# A minibinder against a DUF5675 domain

A site built largely from β-strands asks two things of a helical binder: to cover oily side chains, and to replace the hydrogen bonds that nearby polar groups lose when water is pushed away. Here the target is a DUF5675 domain-containing protein, possibly just one domain of it, and the binder has 82 residues. All structures and binding effects below are calculated, with none measured.

Target sequence: MEFTLHRTYYKKGTNSALFFKGLFMGFVIELPWLENRKIISCIPEGTYKLRPRFSEKFKHHLQLENVPGRNLILIHPANDALKELEGCIAPVTHLTGIGKGSASRLLFQKIVSSCYQAFERKEKVFLTIKS

Starting binder: QEEEESEEENEKLLAKFLKKLKAARNAAKKSKKSGSSSAYEEASKVILEFFFGPDGKPFKFSEKSWLRVIRFMNKLAEDLQQ

This is the structural model for those sequences.
């Protein structure tokens, strides 16, 4: 299973569309690209393996593996990248501005459900980030 | 002068893209009536073109132009998700 994230970079944030096998799934918001600096930058482009993760805050969600120079990069719900993200990736159902969206939890839950079904099949899941 | 020419070129590309968005939305509505999935795939490609660009160069919009485009993209996204 492989998802593709197509980014557009802006000074105040990064807006993206998420695809699976060429089919649109929804949007994503991230921090701006600031040289992969911890906390303030989105992560580098590339292909990342996803693994299941659980926490009390996000319940079942997803973690990206082997992100250069970064730790604990997650896919989790958020509607405002600058206010809520420190490098993580937030799916959103609608875009409302640069680095901003709405109904993040709705799309997030659909993505998590799809990935976890693949994990139960012992199928690897990858996210390719490009622009 | 080069910056002015680039902005004018972006506005022409934006107008072209908005026309494609409207056409893709109309085709998706018509295809839903017929039960075909091909319009869904074509509409997904139109959304991809916004982020990837027709020549592999993503569009760079002003904030005003971006807000205009995103309203149409949200509507197309809703139609694809129904």
């Amino acid at each position: 299973m492989e998802f593709t994230l197509h980014r557009t970079y802006y000074k105040k944030g990064t807006n993206s569309a998420l695809f699976f096998k060429g089919l649109f799934m929804g949007f994503v918001i991230e921090l701006p690209w600031l040289e992969n600096r911890k906390i303030i930058s989105c992560i580098p482009e590339g292909t990342y393996k996803l693994r299941p993760r659980f926490s009390e805050k996000f319940k079942h969600h997803l973690q990206l593996e082997n992100v250069p120079g970064r730790n604990l990069i997650l896919i989790h719900p958020a509607n405002d990248a600058l206010k809520e993200l420190e490098g993580c990736i937030a799916p959103v159902t609608h875009l409302t501005g640069i680095g901003k969206g709405s109904a993040s939890r709705l799309l997030f839950q659909k993505i998590v459900s799809s990935c976890y079904q693949a994990f139960e099949r012992k199928e690897k899941v990858f996210l390719t980030i490009k622009s | 002068q080069e910056e002015e020419e680039s902005e004018e070129e972006n506005e022409k590309l934006l107008a072209k893209f908005l026309k494609k968005l409207k056409a893709a939305r109309n085709a998706a509505k018509k295809s839903k009536k017929s039960g075909s999935s091909s319009a869904y795939e074509e509409a997904s490609k139109v959304i991809l073109e916004f982020f990837f660009g027709p020549d592999g160069k993503p569009f760079k919009f002003s904030e005003k132009s971006w807000l205009r485009v995103i309203r149409f993209m949200n509507k197309l996204a809703e139609d694809l998700q129904q």

Swaps are always in the binder. Each mutant is made from, and compared with, the baseline, the best design up to that point.

## Binder helices 2 and 3

The predicted grip of the Y40A+S44A+A77D mutant on the target loosens. It trims two side chains in helix 2 and adds a charge to helix 3. Neither it nor the starting binder docks convincingly, so no contacts explain the loss.

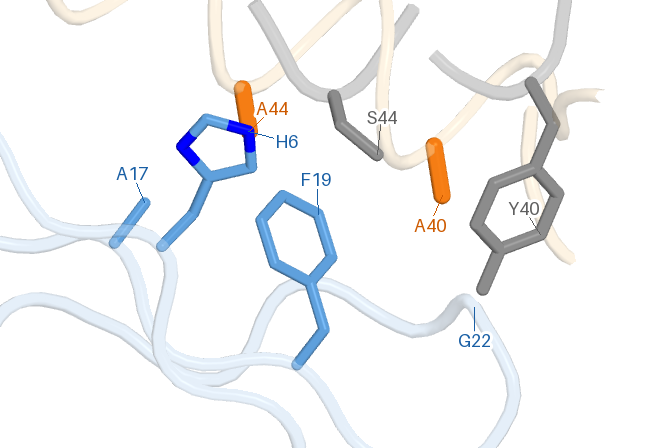
Y40A and S44A near target H6, A17 and F19, with the old binder overlaid on the new pose; close-ups show old side chains gray, new ones orange and target residues blue. Only one of the repeated predictions is pictured each time, with dashes for its possible hydrogen bonds; the text follows the consensus of the predictions, so the two can differ.

The binder is changed by I47P+F50W+A77G, and binding is predicted to suffer. Placement stays uncertain, though proline and glycine both tend to destabilize helices, which may contribute.

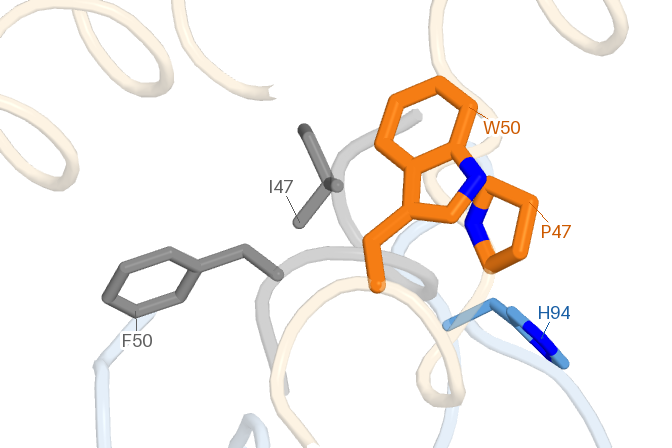
I47P and F50W with target H94, the old binder overlaid on the new pose.

The model suggests that Q81E leaves affinity lower than before. An amide near the end of helix 3 becomes an acid, with no dependable pose to interpret.

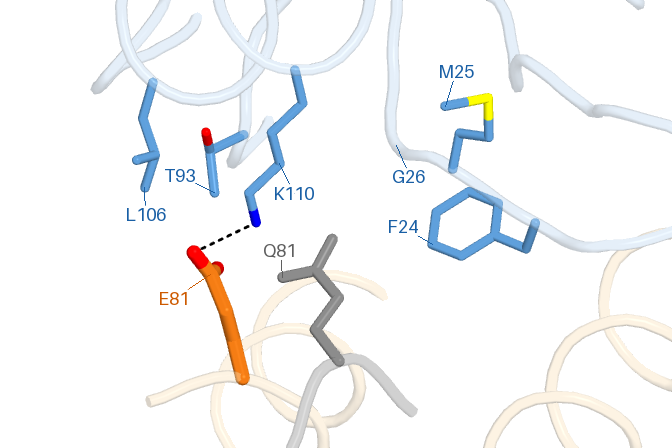
Q81E with target F24, M25, G26 and T93.

With Y40N+L48Q+F51Y, the modelled grip loosens. All three swaps make helix 2 more polar, and the binding mode remains unresolved.

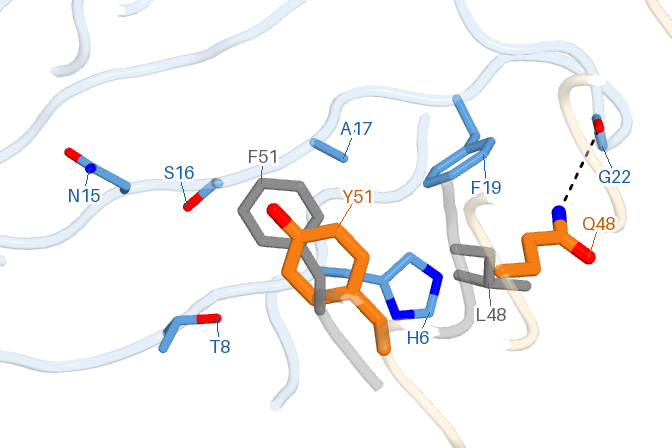
L48Q and F51Y with target H6, T8, A17 and F19.

E41I+N74Y+A77H impairs predicted binding. Helix 2 loses a charge and helix 3 gains two rings, without the binder finding a definite seat.

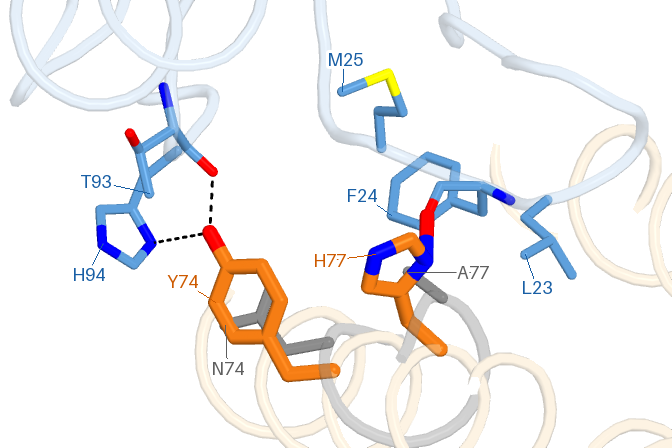
N74Y and A77H with target F24, T93 and H94, the old binder overlaid on the new pose.

F51T leaves computed affinity lower. A small β-branched side chain replaces an aromatic ring, but neither version has trustworthy contacts.

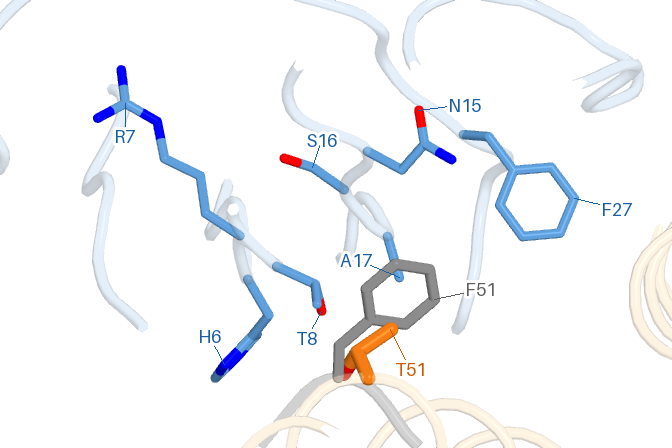
F51T with target H6, T8, A17 and F27.

The E78V mutant is expected to grip more loosely. Valine removes a charge and suits a helix less well than glutamate; its effect at the interface is unknown.

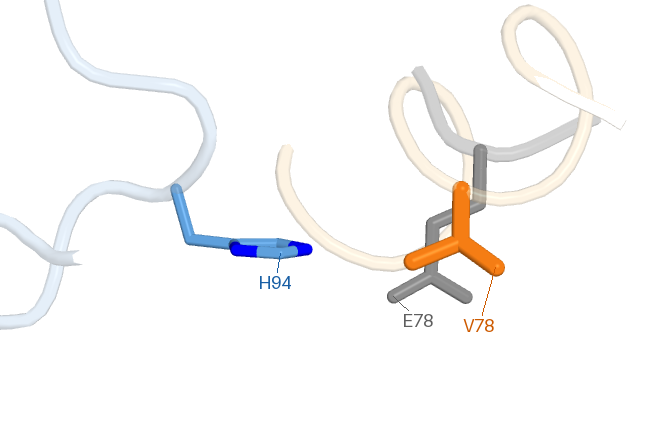
E78V with target H94.

L48I also impairs predicted binding. It merely moves a side-chain branch, and the uncertain docking offers no explanation. The starting binder remains the baseline.

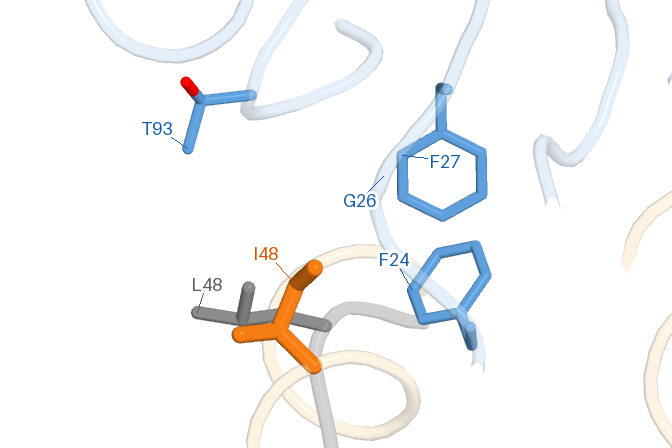
L48I with target F24, F27 and T93, the old binder overlaid on the new pose.

## Helix 2 and the start of helix 3

The model suggests that S44N+F52E+W66H leaves affinity far higher than before. A well-defined complex now appears. Binder N44 rests against target F19 and hydrogen-bonds to the backbone of target F24. Binder E52 touches and hydrogen-bonds to target H6. Binder H66 hydrogen-bonds to target Y10 and N15, lying against both and against I98.

Two large hydrophobic side chains have become polar ones with partners, which plausibly helps specify one orientation, since hydrogen bonds are directional. No swap can take the credit alone. All three enter the baseline.

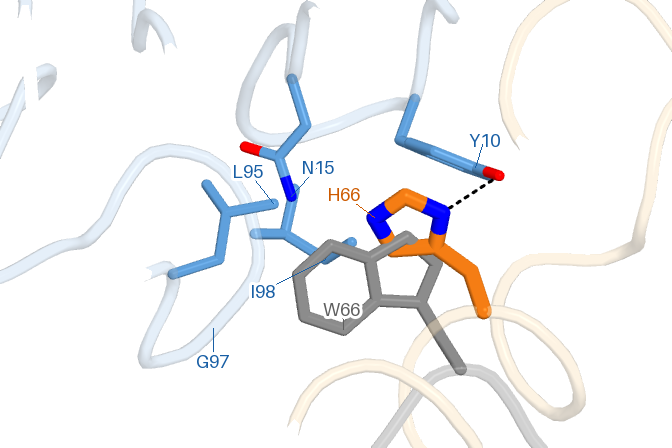
W66H with target Y10, N15 and I98.

The predicted grip of F51L+E52S+E63R loosens sharply, and the defined pose is lost. In the baseline, binder F51 covers target N15, S16, A17, F27 and L95 while its backbone hydrogen-bonds to target T8. Binder E52 bonds to target H6, and binder E63 lies against target Y10 and I98. Shrinking two side chains and reversing a charge disturbs all three positions, so the blame cannot be divided.

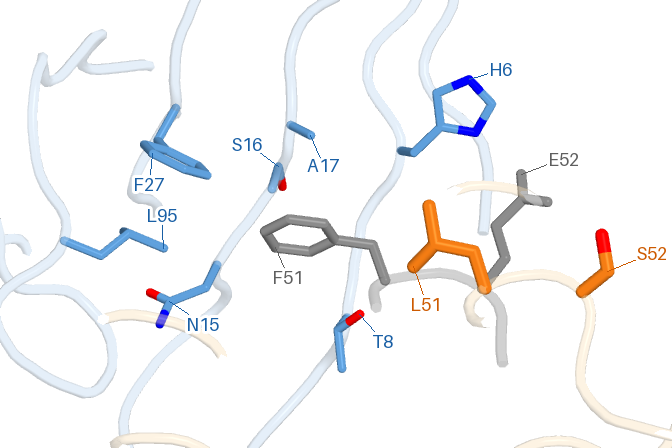
F51L and E52S, overlaid on the baseline pose, with target H6, T8, A17 and F27.

The binder is changed by F51Y alone, and predicted binding is impaired. The tyrosine keeps target A17 and picks up H6, but gives up N15, S16, F27, L95 and the backbone bond to T8. Binder E52 also loses its bond to target H6. The added hydroxyl seems to fit poorly where the plain ring sits.

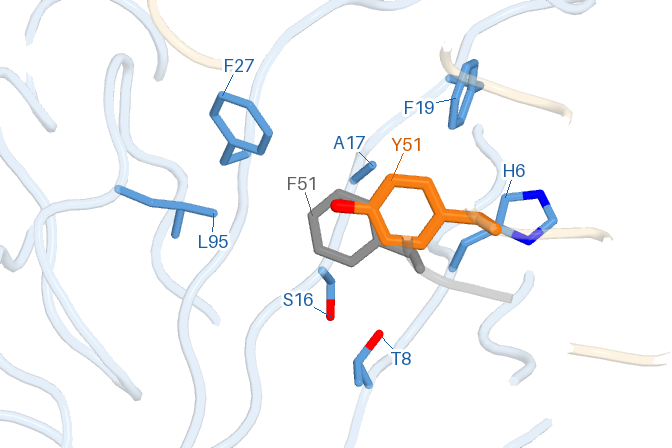
F51Y with target H6, A17, F27 and L95.

The model puts affinity far lower with I47E, and the binder no longer docks reliably. Binder I47 lies against target F19 and F24. A carboxylate there would probably shed water without finding a polar partner on either ring.

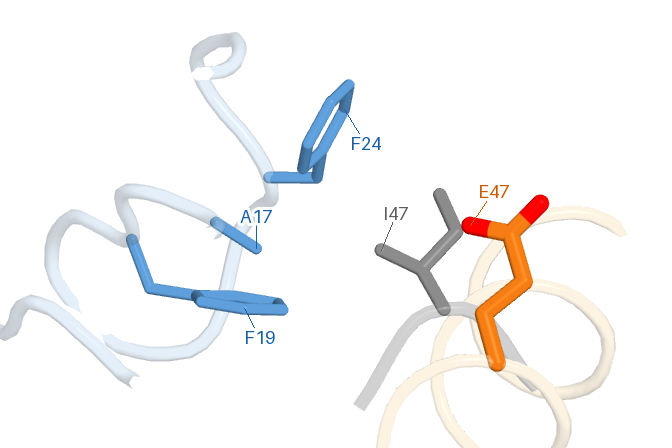
I47E, overlaid on the baseline pose, with target A17, F19 and F24.

## Helix 3 and the loops

With N74V, the modelled grip loosens greatly. Binder N74 sits against target H94 and hydrogen-bonds to the backbone of target L95, whereas the mutant has no settled pose. Valine's side chain cannot make that bond, a likely reason for the loss.

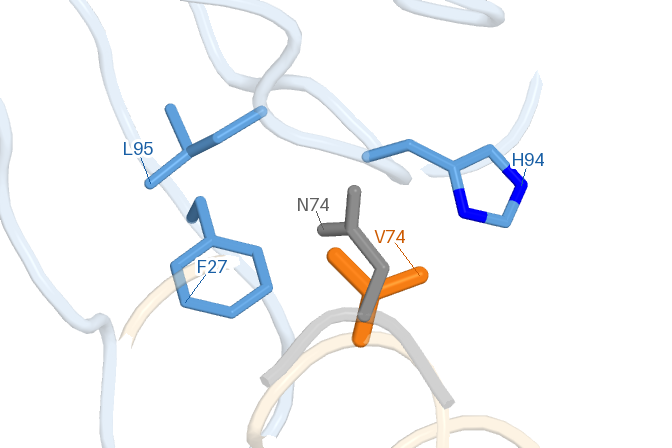
N74V with target F27, H94 and L95.

S62T enhances predicted binding. This loop position only grazes target Y10, with either side chain. Elsewhere, binder E52 gains contact with target S131, binder H66 stops lying against target N15, and binder M73 leaves target F27. These shifts do not clearly explain the gain. T62 joins the baseline.

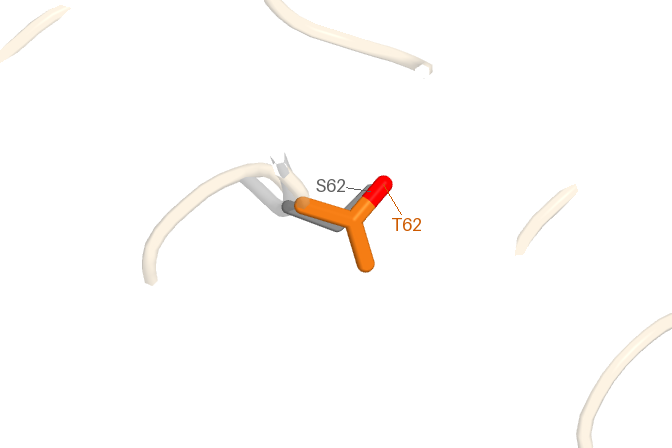
S62T, with no target residue near enough to draw.

The model suggests that E5L+P58K+S65Q raises affinity. Binder positions 5 and 65 have no lasting target contact before or after. P58 has none either, but K58 hydrogen-bonds to the backbone of target R7 and touches target S131. Meanwhile, binder N44 moves from target F19 to L23, binder F51 gains target H6, binder M73 regains target F27, and binder E52 loses its close contact with target S131.

Lysine's long reach from the loop is a plausible contributor, although it is not tested alone. All three swaps carry forward.

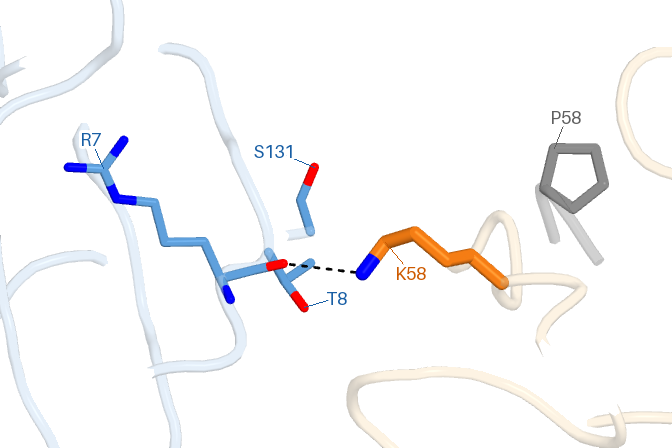
P58K with target R7, T8 and S131.

## Helix 2 and its neighbouring positions

The predicted grip of the K45A mutant neither tightens nor loosens appreciably. Neither side chain holds a contact with the target, consistent with a position outside the interface. The baseline keeps K45.

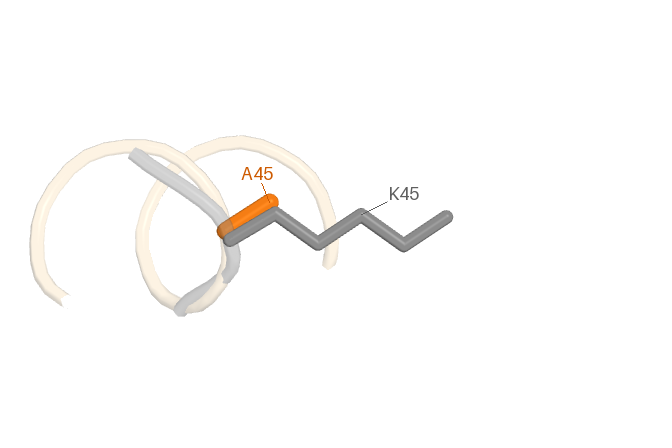
K45A, with no target residue near enough to draw.

The binder is changed by F51T+E52S+Q81M, and a large impairment of binding is predicted. Binder F51 spans target H6, N15, S16, A17 and F27; threonine keeps only H6 and adds a backbone bond to target T8. Binder E52 by now only brushes target H6 and K130, and serine similarly brushes H6 and S131. Binder Q81 hydrogen-bonds to the backbone of target M25, while methionine just skims target M25 and T93.

Binder I70 gains target G97, and binder K58 loses target S131. The missing ring and the lost bond at position 81 are both plausible causes.

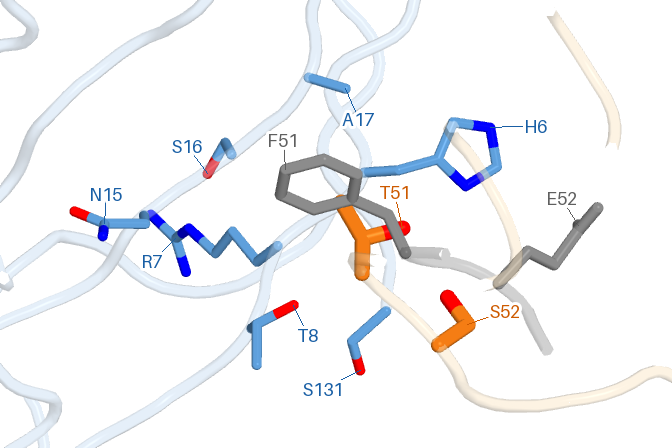
F51T and E52S with target H6, N15, A17 and S131.

Computed affinity is lower with F51W+K58G+F61W. Binder W51 keeps every phenylalanine contact, adds target R7 and L95, and hydrogen-bonds to target T8 and the backbones of target H6 and N15. Binder G58 loses lysine's hold on target R7 and S131. Binder position 61 keeps its backbone bond to target Y10 with either ring. Losing the lysine may outweigh the larger footprint, or tryptophan may crowd the site; this mutant cannot distinguish them.

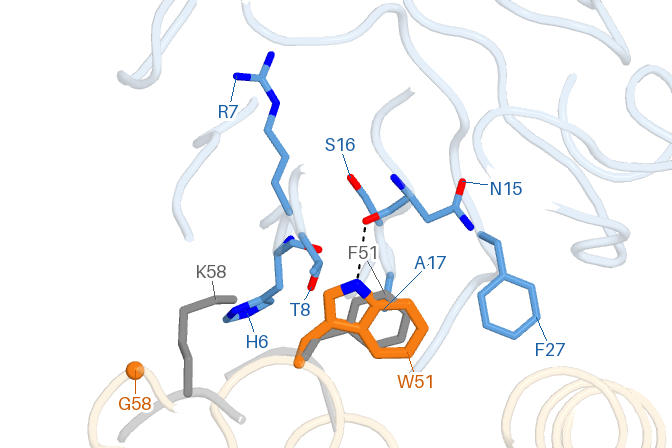
F51W and K58G with target H6, R7, T8 and N15.

## The whole interface

The best design is the last baseline, E5L+S44N+F52E+P58K+S62T+S65Q+W66H. It has a confidently modelled interface and is predicted to bind far better than the start.

Final binder: QEEELSEEENEKLLAKFLKKLKAARNAAKKSKKSGSSSAYEEANKVILEFFEGPDGKKFKFTEKQHLRVIRFMNKLAEDLQQ

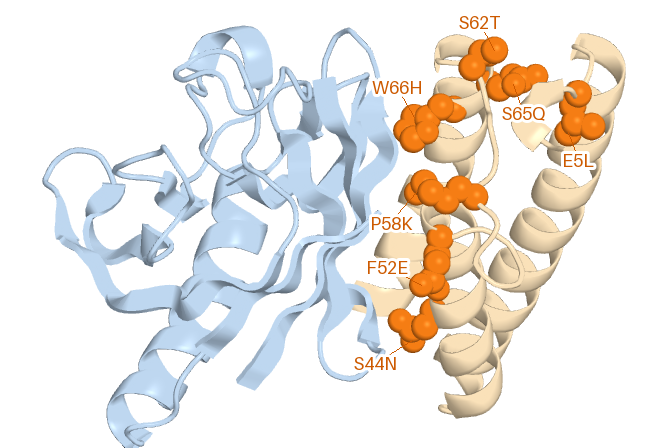
The final complex, with the target pale blue, the binder pale orange and side chains that differ from the start as orange spheres.

The predictions favor a hydrophobic centre. In the binder, I47 covers target F19 and F24, L48 meets target H6 and F19, and F51 spans target A17, F27 and their neighbours. Along helix 3, nonpolar L67, I70, M73, A77 and L80 together cover the target's G97, I98, L95, F27 and F24.

Around that centre, they favor polar side chains with partners. Binder amides N44, N74 and Q81 bond to the target backbone at F24, L95 and M25 respectively, and binder K58 does so at R7. Binder H66 bonds to target Y10 and N15, supported by binder E63 against Y10 and I98 and by binder F61's backbone bond to Y10. Binder E78 bonds to target H94. Glutamate at binder 52 and threonine at 62 accompany predicted gains, though both end up with little direct contact.

The clearest things to avoid, according to single swaps, are an acid at binder 47, valine in place of the amide at 74, and a hydroxyl on the ring at 51. No mutant that replaces F51 improves predicted binding, even when the replacement makes more contacts.